# Side-chain requirements of an antibody against a STAS-like domain

A surface that mixes exposed hydrophobic groups with charged side chains poses a chemical problem: a binder must cover the former without leaving the latter buried and unpaired. Here such a surface, on the STAS-like domain-containing protein from Lactobacillales, was paired with an antibody Fv. All structures and binding outcomes were computed, not measured.

Target sequence: MVIIDVKKEIDFVNNNDSGLELNKTIKSFFDKGQRVIVSFNGITEVSSSFVNSAFIELLNDYSFSYIRENLGFKNSNKQINELIKNRFTFEISNVHSY

Starting antibody: VH: QVQLQESGPGLVKPSETLSLTCTVSGGSINRDDIEWGWIRQPPGKGLEWIGSIFFLVITSYNPSLKSRVTISVDTSKNQFSLKMNSMTAADTAVYYCARAKLHLEGDDDMFFYFSIDYWGQGTLVTVSS VL: QSALTQPPSVSGAPGQRVAISCTGSSANTGGGPTVHWYQQLPRTAPKLLIYGNSKRASGVPDRFSGSQSGTSASLVITGLQPEDEADYFCQSEDRKSDSTVFGTGTKVTVL

A model of the two together, with the target as the first chain:
């Protein structure tokens, strides 16, 4: 199990690329069979575009069942959690519900 | 208040196909945060998950049953169904339909999970000649 | 697919504390998924008791509590009452097989 601190990752990577860089890091640990915890320590809000590029794009490579079991969050809040959940359920619905 | 009700035959002959339907009332079956499932319980024994369907088409099945189980949804009737082929006496059980809600929360580490928040009353299916 | 292991039975007098363990196989242990608990009263359908390891479902008395530590989960009933006599099942997911797994069940007897 690995903990990724989003605020630290943003400090090392330009903000324009923070979601895509986080996605790449999550994938690298998933490919090693590791669970990933993303920490929002010091962060109270995230944008839909960050959520999409960091997390929703994982659906391109992994099933939602795999993501459910291997991706977790720490130091989050209800608004961030609901945004993440709603983006996942919306994307899954759109892919499968013409 | 959401309610689930199983319907179907109480008696099935060996080698035949079981078909059960779960009717959902008090809420829509077409929800993007809900998983619909089937669980069975042989008399005097424990619970065995059969399978689930998330948003019409994403199915998961118990590996030991997968070759003979199909779960489907009919949104126009607010129903989902179980079909199980090649029934034997070992398949005699109470069959429950169930609703599970998606969560993203926790005390320390937060993960996505489903928990079953509504169960049907169950219907006994006996496999006998 | 393996079930989660629970003791087959536990018993206690009214007012006592009982605990029910839930232990996963190697596929479900070590940073395993979230655990839920269901109560099944005699001749009834199961109902949700504890979800998300420790959250009580609506209407569940605070004498029921759940916890997880390492590779096992525990349901604790304090102030045991006669109406608590039931079967109790834990449930989690097997992340390798994408399946829902129930525990073997525990019968609680109130003496």
């Amino acid at each position: 199990m690995v903990i990724i601190d989003v605020k630290k990752e943003i400090d090392f990577v330009n903000n324009n690329d923070s979601g895509l860089e986080l996605n790449k890091t999550i994938k690298s640990f998933f490919d090693k069979g590791q669970r990933v915890i993303v920490s929002f320590n010091g962060i109270t809000e995230v944008s839909s575009s960050f959520v999409n590029s960091a997390f929703i794009e994982l659906l391109n490579d992994y099933s939602f069942s795999y993501i459910r079991e291997n991706l977790g969050f720490k130091n989050s809040n209800k608004q961030i959690n609901e945004l993440i959940k709603n983006r996942f359920t919306f994307e899954i619905s759109n892919v499968h519900s013409y | 208040q959401v309610q689930l009700q199983e319907s179907g035959p109480g008696l099935v002959k060996p080698s035949e196909t079981l078909s059960l339907t779960c009717t959902v009332s008090g809420g829509s079956i077409n929800r993007d945060d809900i998983e619909w499932g089937w669980i069975r319980q042989p008399p005097g024994k424990g619970l065995e998950w059969i399978g689930s369907i998330f948003f019409l088409v994403i199915t998961s099945y118990n590996p030991s049953l997968k070759s003979r189980v199909t779960i489907s949804v009919d949104t126009s009737k607010n129903q989902f169904s179980l079909k199980m082929n090649s029934m034997t006496a070992a398949d005699t059980a109470v069959y429950y339909c169930a609703r599970a809600k998606l969560h993203l929360e926790g005390d320390d580490d937060m993960f996505f999970y489903f928990s079953i928040d509504y169960w049907g009353q169950g219907t006994l299916v006996t496999v006998s000649s | 697919q393996s079930a989660l292991t629970q003791p087959p039975s536990v018993s206690g007098a009214p007012g006592q504390r009982v605990a029910i363990s839930c232990t996963g196989s190697s596929a479900n242990t070590g940073g395993g998924p979230t655990v839920h608990w269901y109560q099944q009263l005699p001749r009834t359908a199961p109902k949700l008791l504890i979800y998300g390891n420790s959250k009580r479902a609506s209407g569940v008395p605070d004498r029921f509590s759940g916890s997880q530590s390492g590779t096992s989960a525990s349901l604790v009933i304090t102030g045991l009452q006669p109406e608590d006599e039931a079967d109790y099942f834990c449930q989690s997911e097997d992340r390798k097989s994408d399946s829902t797994v129930f525990g073997t069940g525990t019968k609680v007897t109130v003496l």

Numbering runs sequentially along each chain. H: and L: mark the antibody's heavy and light chains, and target residues have no prefix. Each candidate was compared with its parent, the best design so far.

## 1. H:Ile58Leu and L:Arg95Pro

H:Ile58 lay against His96, while L:Arg95 touched Glu69 and the like-charged Arg35. With both changes applied, predicted binding rose, and the candidate became the parent. H:Leu58 added Ile92, L:Pro95 kept Glu69, and H:Asp108 formed a salt bridge with Lys74. Reduced repulsion and extra packing may both have helped.

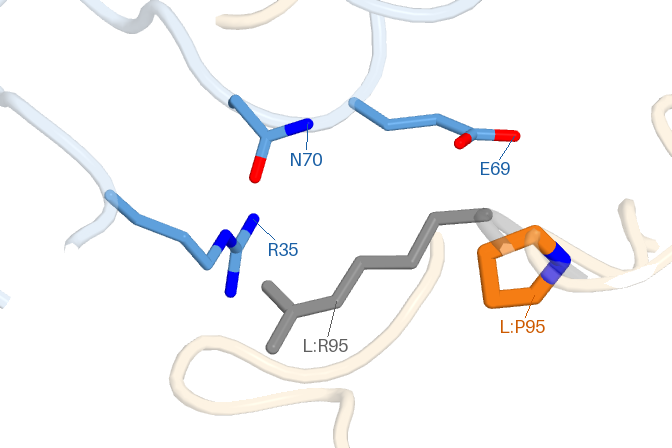
L:Arg95Pro is shown with the old side chain gray, the new one orange, and target residues Arg35, Glu69 and Asn70 blue. Dashes in these pictures mark polar contacts in a single prediction; the description keeps to bonds found in a majority of the models.

## 2. H:Phe54Tyr, H:Tyr113Thr and L:Gly30Ala

H:Phe54 rested on Phe64, H:Tyr113 had no stable target contact, and L:Gly30 grazed Arg35. Against the parent, modelled binding was far weaker. H:Tyr54 still met Phe64, but the antibody shifted, separating H:Leu102 from Phe64 and H:Leu104 from Ile84. This lost packing may have outweighed new contacts elsewhere.

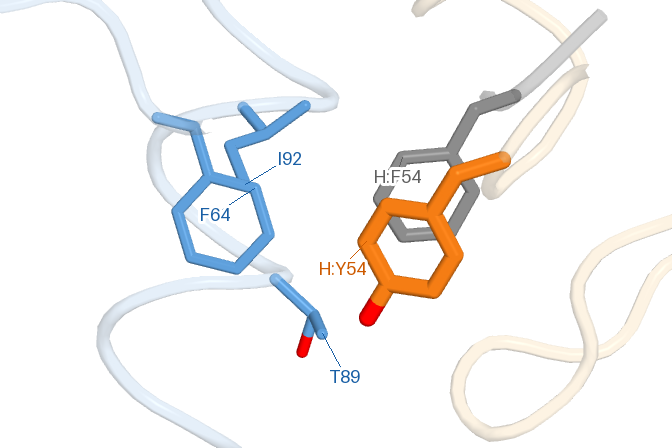
H:Phe54Tyr is shown with Phe64, Thr89 and Ile92.

## 3. H:Phe112Tyr and L:Gly31Asp

H:Phe112 sat among Phe64, Arg68, Ile84, Lys85 and Phe88, while L:Gly31 brushed Arg35. The candidate was predicted to fall far short of the parent. No reliable complex emerged to explain this, although burying a hydroxyl in that pocket could have been costly.

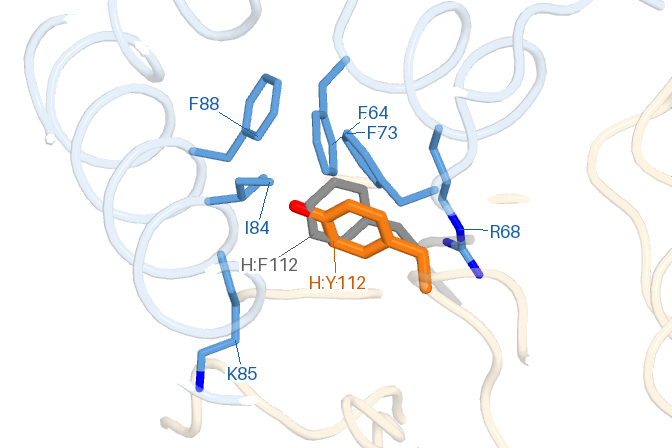
H:Phe112Tyr appears among Phe64, Arg68, Ile84 and Phe88.

## 4. H:Met110Gln, H:Phe111Arg and L:Pro95Leu

In CDR-H3, H:Met110 paired its backbone with Phe73 and touched Ser76, while H:Phe111 covered Arg35, Ile37, Leu71 and Gly72. L:Pro95 met Glu69. With these changes, expected binding went up, and all three were carried forward. H:Gln110 kept the backbone pairing and hydrogen-bonded to Asn81, L:Leu95 added Arg68, and H:Asp109 paired with Arg35. These gains perhaps offset placing H:Arg111 beside the positive Arg35.

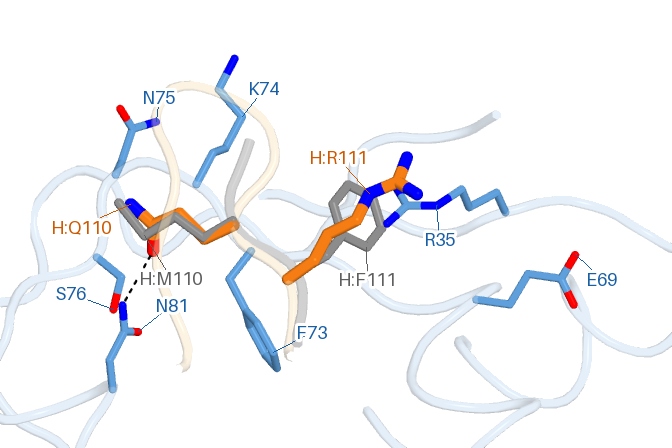
H:Met110Gln and H:Phe111Arg are shown with Arg35, Phe73, Ser76 and Asn81.

## 5. H:Leu104Ala, H:Asp109Leu and L:Leu95Phe

H:Leu104 contacted Phe73, Asn81 and Ile84; H:Asp109 met Arg35 and Ile37; L:Leu95 touched Arg68 and Glu69. Relative to the parent, predicted binding was much weaker. H:Ala104 no longer reached Phe73 or Ile84, and H:Leu109 lost the salt bridge, whereas L:Phe95 kept both neighbours. An underfilled hydrophobic patch was one plausible cause.

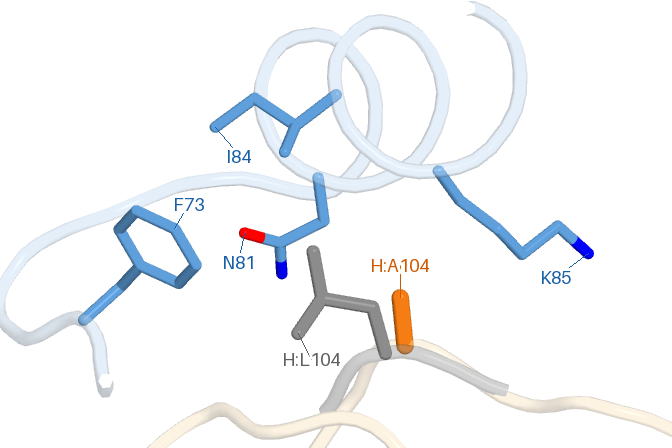
H:Leu104Ala is shown with Phe73, Asn81, Ile84 and Lys85.

## 6. H:Leu102Asn and H:Asp109His

H:Leu102 lay along Lys85, and H:Asp109 paired with Arg35 beside Ile37. In the prediction, this candidate greatly underperformed the parent. Its placement was uncertain, so contacts could not distinguish the cost of losing a hydrophobic group from that of losing a charge.

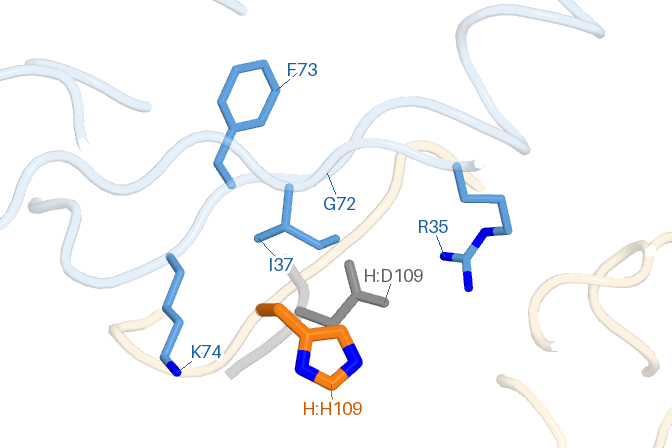
H:Asp109His appears with Arg35, Ile37 and Lys74.

## 7. H:Asp32Gly, H:Leu104Phe and H:Phe112Ile

H:Asp32 touched Thr89, H:Leu104 covered Phe73 and Ile84, and H:Phe112 filled the pocket between Phe64 and Phe88. Once these were changed, computed binding dropped sharply. In a shifted complex, H:Gly32 only grazed Thr89, H:Phe104 still covered its patch, and H:Ile112 reached only Arg68. The smaller, branched isoleucine probably replaced the ring poorly, though it was not tested alone.

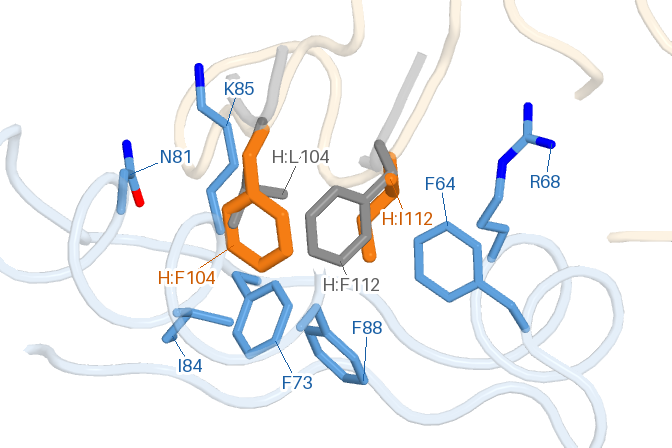
H:Leu104Phe and H:Phe112Ile are shown with Phe64, Arg68, Phe73 and Phe88.

## 8. H:Asp32Arg, H:Gln110Asp and H:Arg111Tyr

H:Asp32 met Thr89, H:Gln110 engaged Phe73 and Asn81, and H:Arg111 touched Arg35. Compared with the parent, expected binding was far weaker. H:Arg32 added Phe90 and H:Tyr111 lay on Leu71 and Gly72, but H:Asp110 retained only the backbone bond. Its lost contacts, with broken salt bridges to Arg35 and Glu69, may explain the decline.

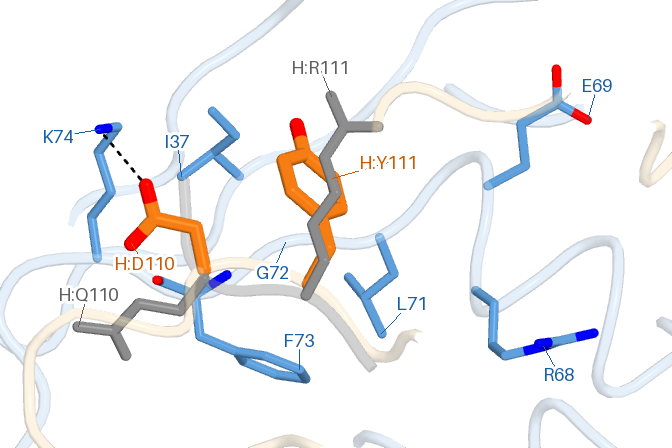
H:Gln110Asp and H:Arg111Tyr appear with Leu71, Gly72 and Phe73.

## 9. H:Phe112Trp and H:Phe114Asp

Both phenylalanines touched Arg68, with H:Phe112 also meeting Phe64, Lys85 and Phe88. The candidate was predicted to perform far below the parent. H:Trp112 kept those neighbours and H:Asp114 formed a salt bridge with Arg68, although bridges to Arg35 and Glu69 disappeared. Crowding by the larger ring, or the cost of desolvating aspartate, could have contributed.

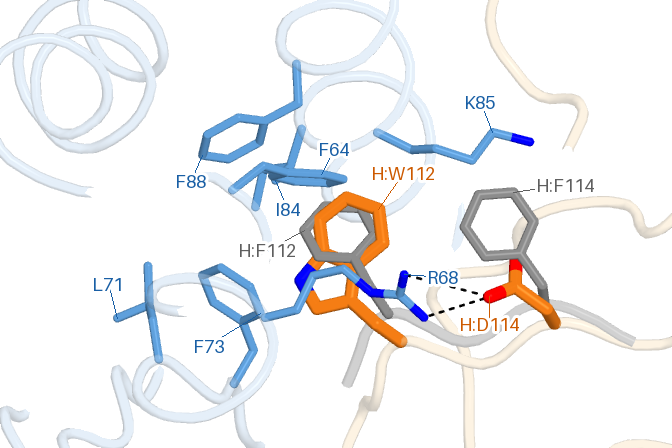
H:Phe112Trp and H:Phe114Asp are shown with Phe64, Arg68 and Phe88.

## 10. H:Leu104His and H:Phe112Leu

H:Leu104 rested on Phe73 and Ile84, and H:Phe112 on Phe64 and Phe88. With both replaced, predicted binding fell steeply. No dependable arrangement was found, so added polarity at one position and lost ring surface at the other remained tentative explanations.

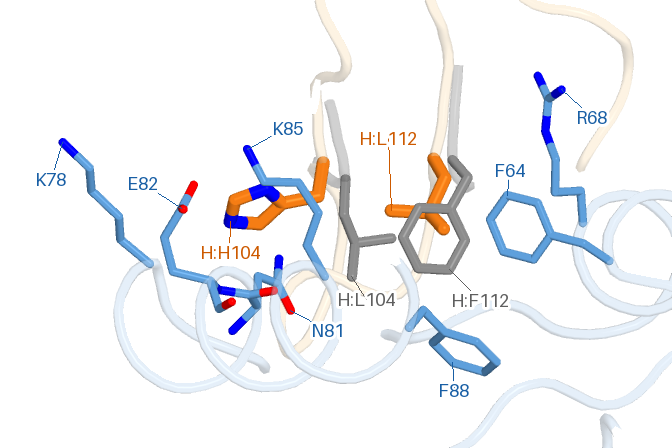
H:Leu104His and H:Phe112Leu are overlaid on the parent's pose with Phe64, Asn81, Lys85 and Phe88.

## 11. H:Val57Ala, H:Leu104Pro and H:Arg111Leu

H:Val57 touched His96, H:Arg111 touched Arg35, and H:Leu104 supplemented its packing with a backbone hydrogen bond to Asn81. Against the parent, computed binding was much weaker. The contacts could not be resolved with confidence, but proline's constrained backbone may have distorted CDR-H3.

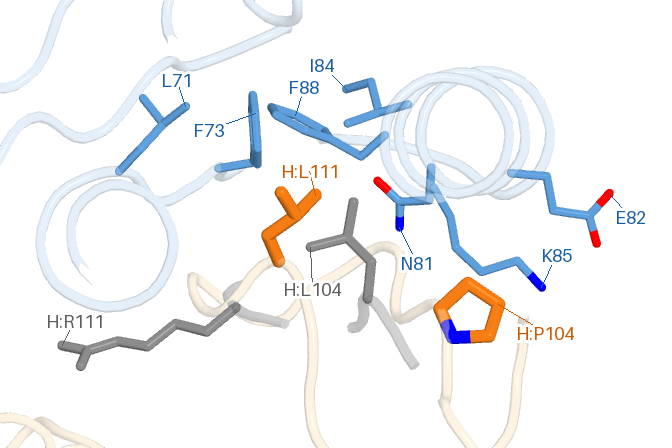
H:Leu104Pro and H:Arg111Leu appear with Leu71, Phe73, Asn81 and Ile84.

## 12. H:Leu102Trp, H:Arg111Tyr and H:Phe112Trp

H:Leu102 met Lys85, H:Arg111 met Arg35, and H:Phe112 occupied its pocket beside Phe64. The modelled candidate trailed the parent by a wide margin. H:Trp102 added Phe64, H:Tyr111 touched Ile37, and H:Trp112 settled against Phe73, Ile84 and Phe88. The antibody moved and H:Leu104 lost Phe73 and Ile84, suggesting that the added bulk displaced it.

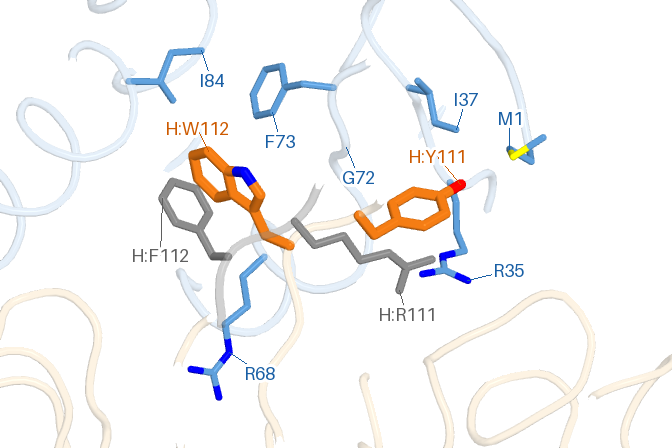
H:Arg111Tyr and H:Phe112Trp are shown with Ile37, Phe73 and Ile84.

## 13. H:Leu102Asp and H:Leu104Gln

Between them, these leucines covered Lys85, Phe73, Asn81 and Ile84. When both became polar, expected binding went down sharply. No trustworthy complex was obtained, but the result was consistent with a need for nonpolar packing here, even beside a lysine.

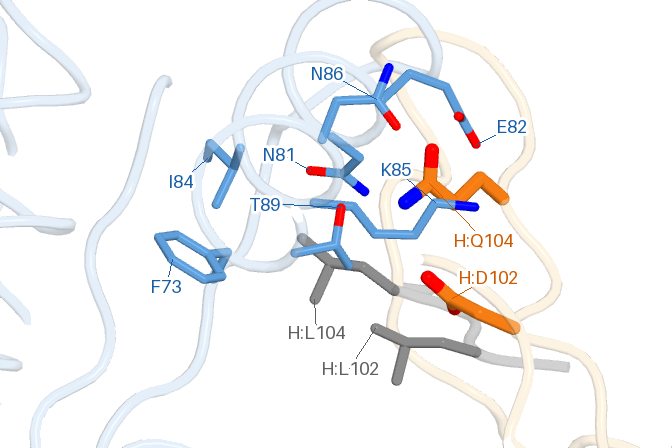
H:Leu102Asp and H:Leu104Gln are overlaid on the parent's pose with Phe73, Ile84 and Lys85.

## 14. H:Asp109His and H:Gln110Tyr

H:Asp109 engaged Arg35 and Ile37, and H:Gln110 engaged Phe73 and Asn81. Predicted binding was about equivalent to that of the parent, which was retained. H:His109 kept Ile37, while H:Tyr110 preserved the backbone bond and spread over Phe73, Lys74 and Ser76, perhaps compensating for lost polar contacts. This tolerance of histidine pointed to H:Leu102Asn as the likelier liability in candidate 6.

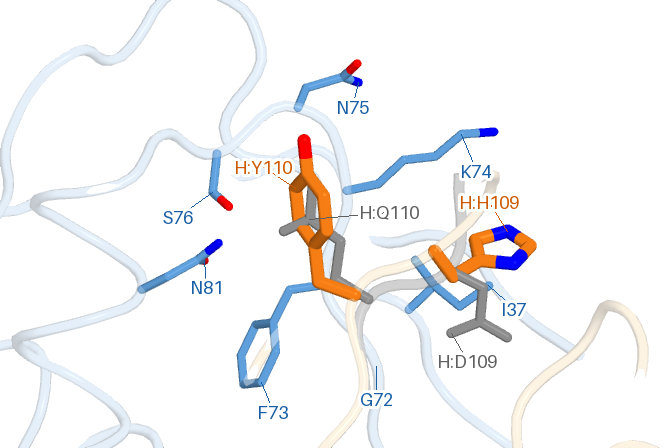
H:Asp109His and H:Gln110Tyr appear with Ile37, Phe73, Lys74 and Ser76.

## 15. H:Asp108Ser and H:Arg111Gly

H:Asp108 lightly brushed Ile37, Phe73 and Lys74, while H:Arg111 leaned on Arg35. The candidate was predicted to underperform the parent severely. H:Ser108 grazed Phe73, H:Gly111 made no lasting contact, and H:Gln110 lost its backbone pairing with Phe73. Glycine's flexibility may have loosened that part of the loop.

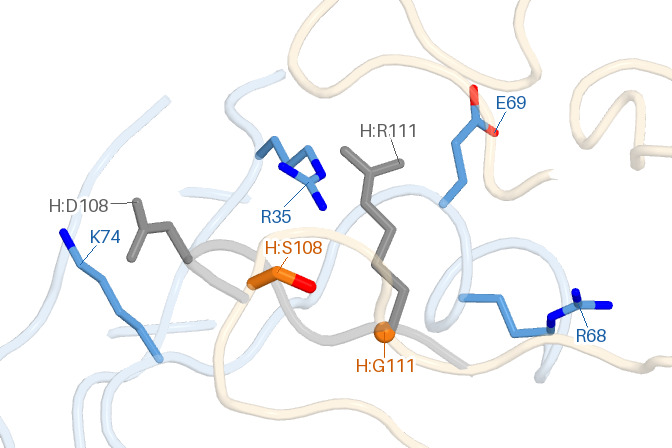
H:Asp108Ser and H:Arg111Gly are shown with Arg35, Arg68, Glu69 and Lys74.

## 16. H:Phe55Ala and H:Asp109Tyr

H:Phe55 covered Phe64, Thr89 and Ile92, and H:Asp109 met Arg35 and Ile37. With these changes, predicted binding increased, and both were kept. H:Ala55 touched Ser93, H:Phe54 took over Phe64 and Ile92, and H:Tyr109 lay against Ile37 and Lys74. H:Arg111 also no longer sat close to Arg35, so repacking and reduced repulsion may both have contributed.

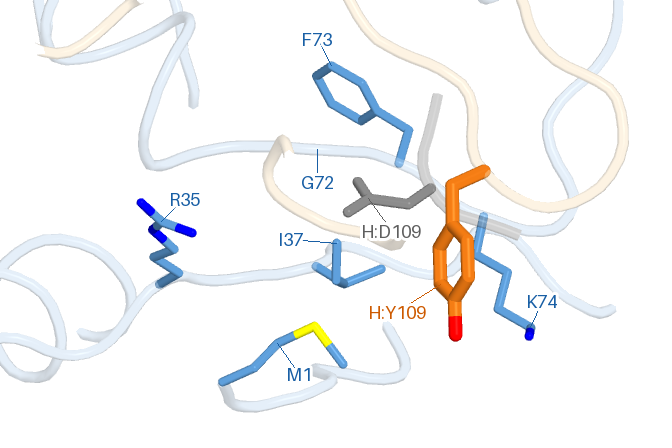
H:Asp109Tyr is shown with Arg35, Ile37 and Lys74.

## What the predictions favored

Candidate 16, which built on candidates 1 and 4, was the best overall. Its interface was modelled with confidence, and its predicted binding far exceeded that of the starting antibody.

Final antibody: VH: QVQLQESGPGLVKPSETLSLTCTVSGGSINRDDIEWGWIRQPPGKGLEWIGSIFALVLTSYNPSLKSRVTISVDTSKNQFSLKMNSMTAADTAVYYCARAKLHLEGDDYQRFYFSIDYWGQGTLVTVSS VL: QSALTQPPSVSGAPGQRVAISCTGSSANTGGGPTVHWYQQLPRTAPKLLIYGNSKRASGVPDRFSGSQSGTSASLVITGLQPEDEADYFCQSEDLKSDSTVFGTGTKVTVL

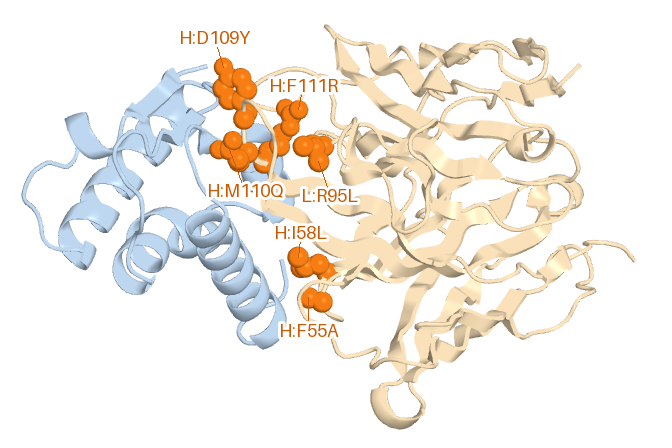
The final complex is shown with the target pale blue, the binder pale orange, and side chains differing from the start as orange spheres.

The predictions favored a closely fitted hydrophobic core in CDR-H3: H:Leu102 against Phe64 and Lys85, H:Leu104 against Phe73 and Ile84, and H:Phe112 between Phe64 and Phe88. Beside this core, glutamine or tyrosine at H:110 combined packing with backbone pairing to Phe73, while H:Phe114 and L:Glu93 engaged Arg68.

Gains came around the core, in designs with alanine at H:55, leucine at H:58, tyrosine at H:109 and a nonpolar residue at L:95. Because changes always came in groups, these individual preferences remained inferences. The predictions argued against making the core smaller, bulkier or more polar, against proline at H:104 or glycine at H:111, and against trading established packing for a new salt bridge.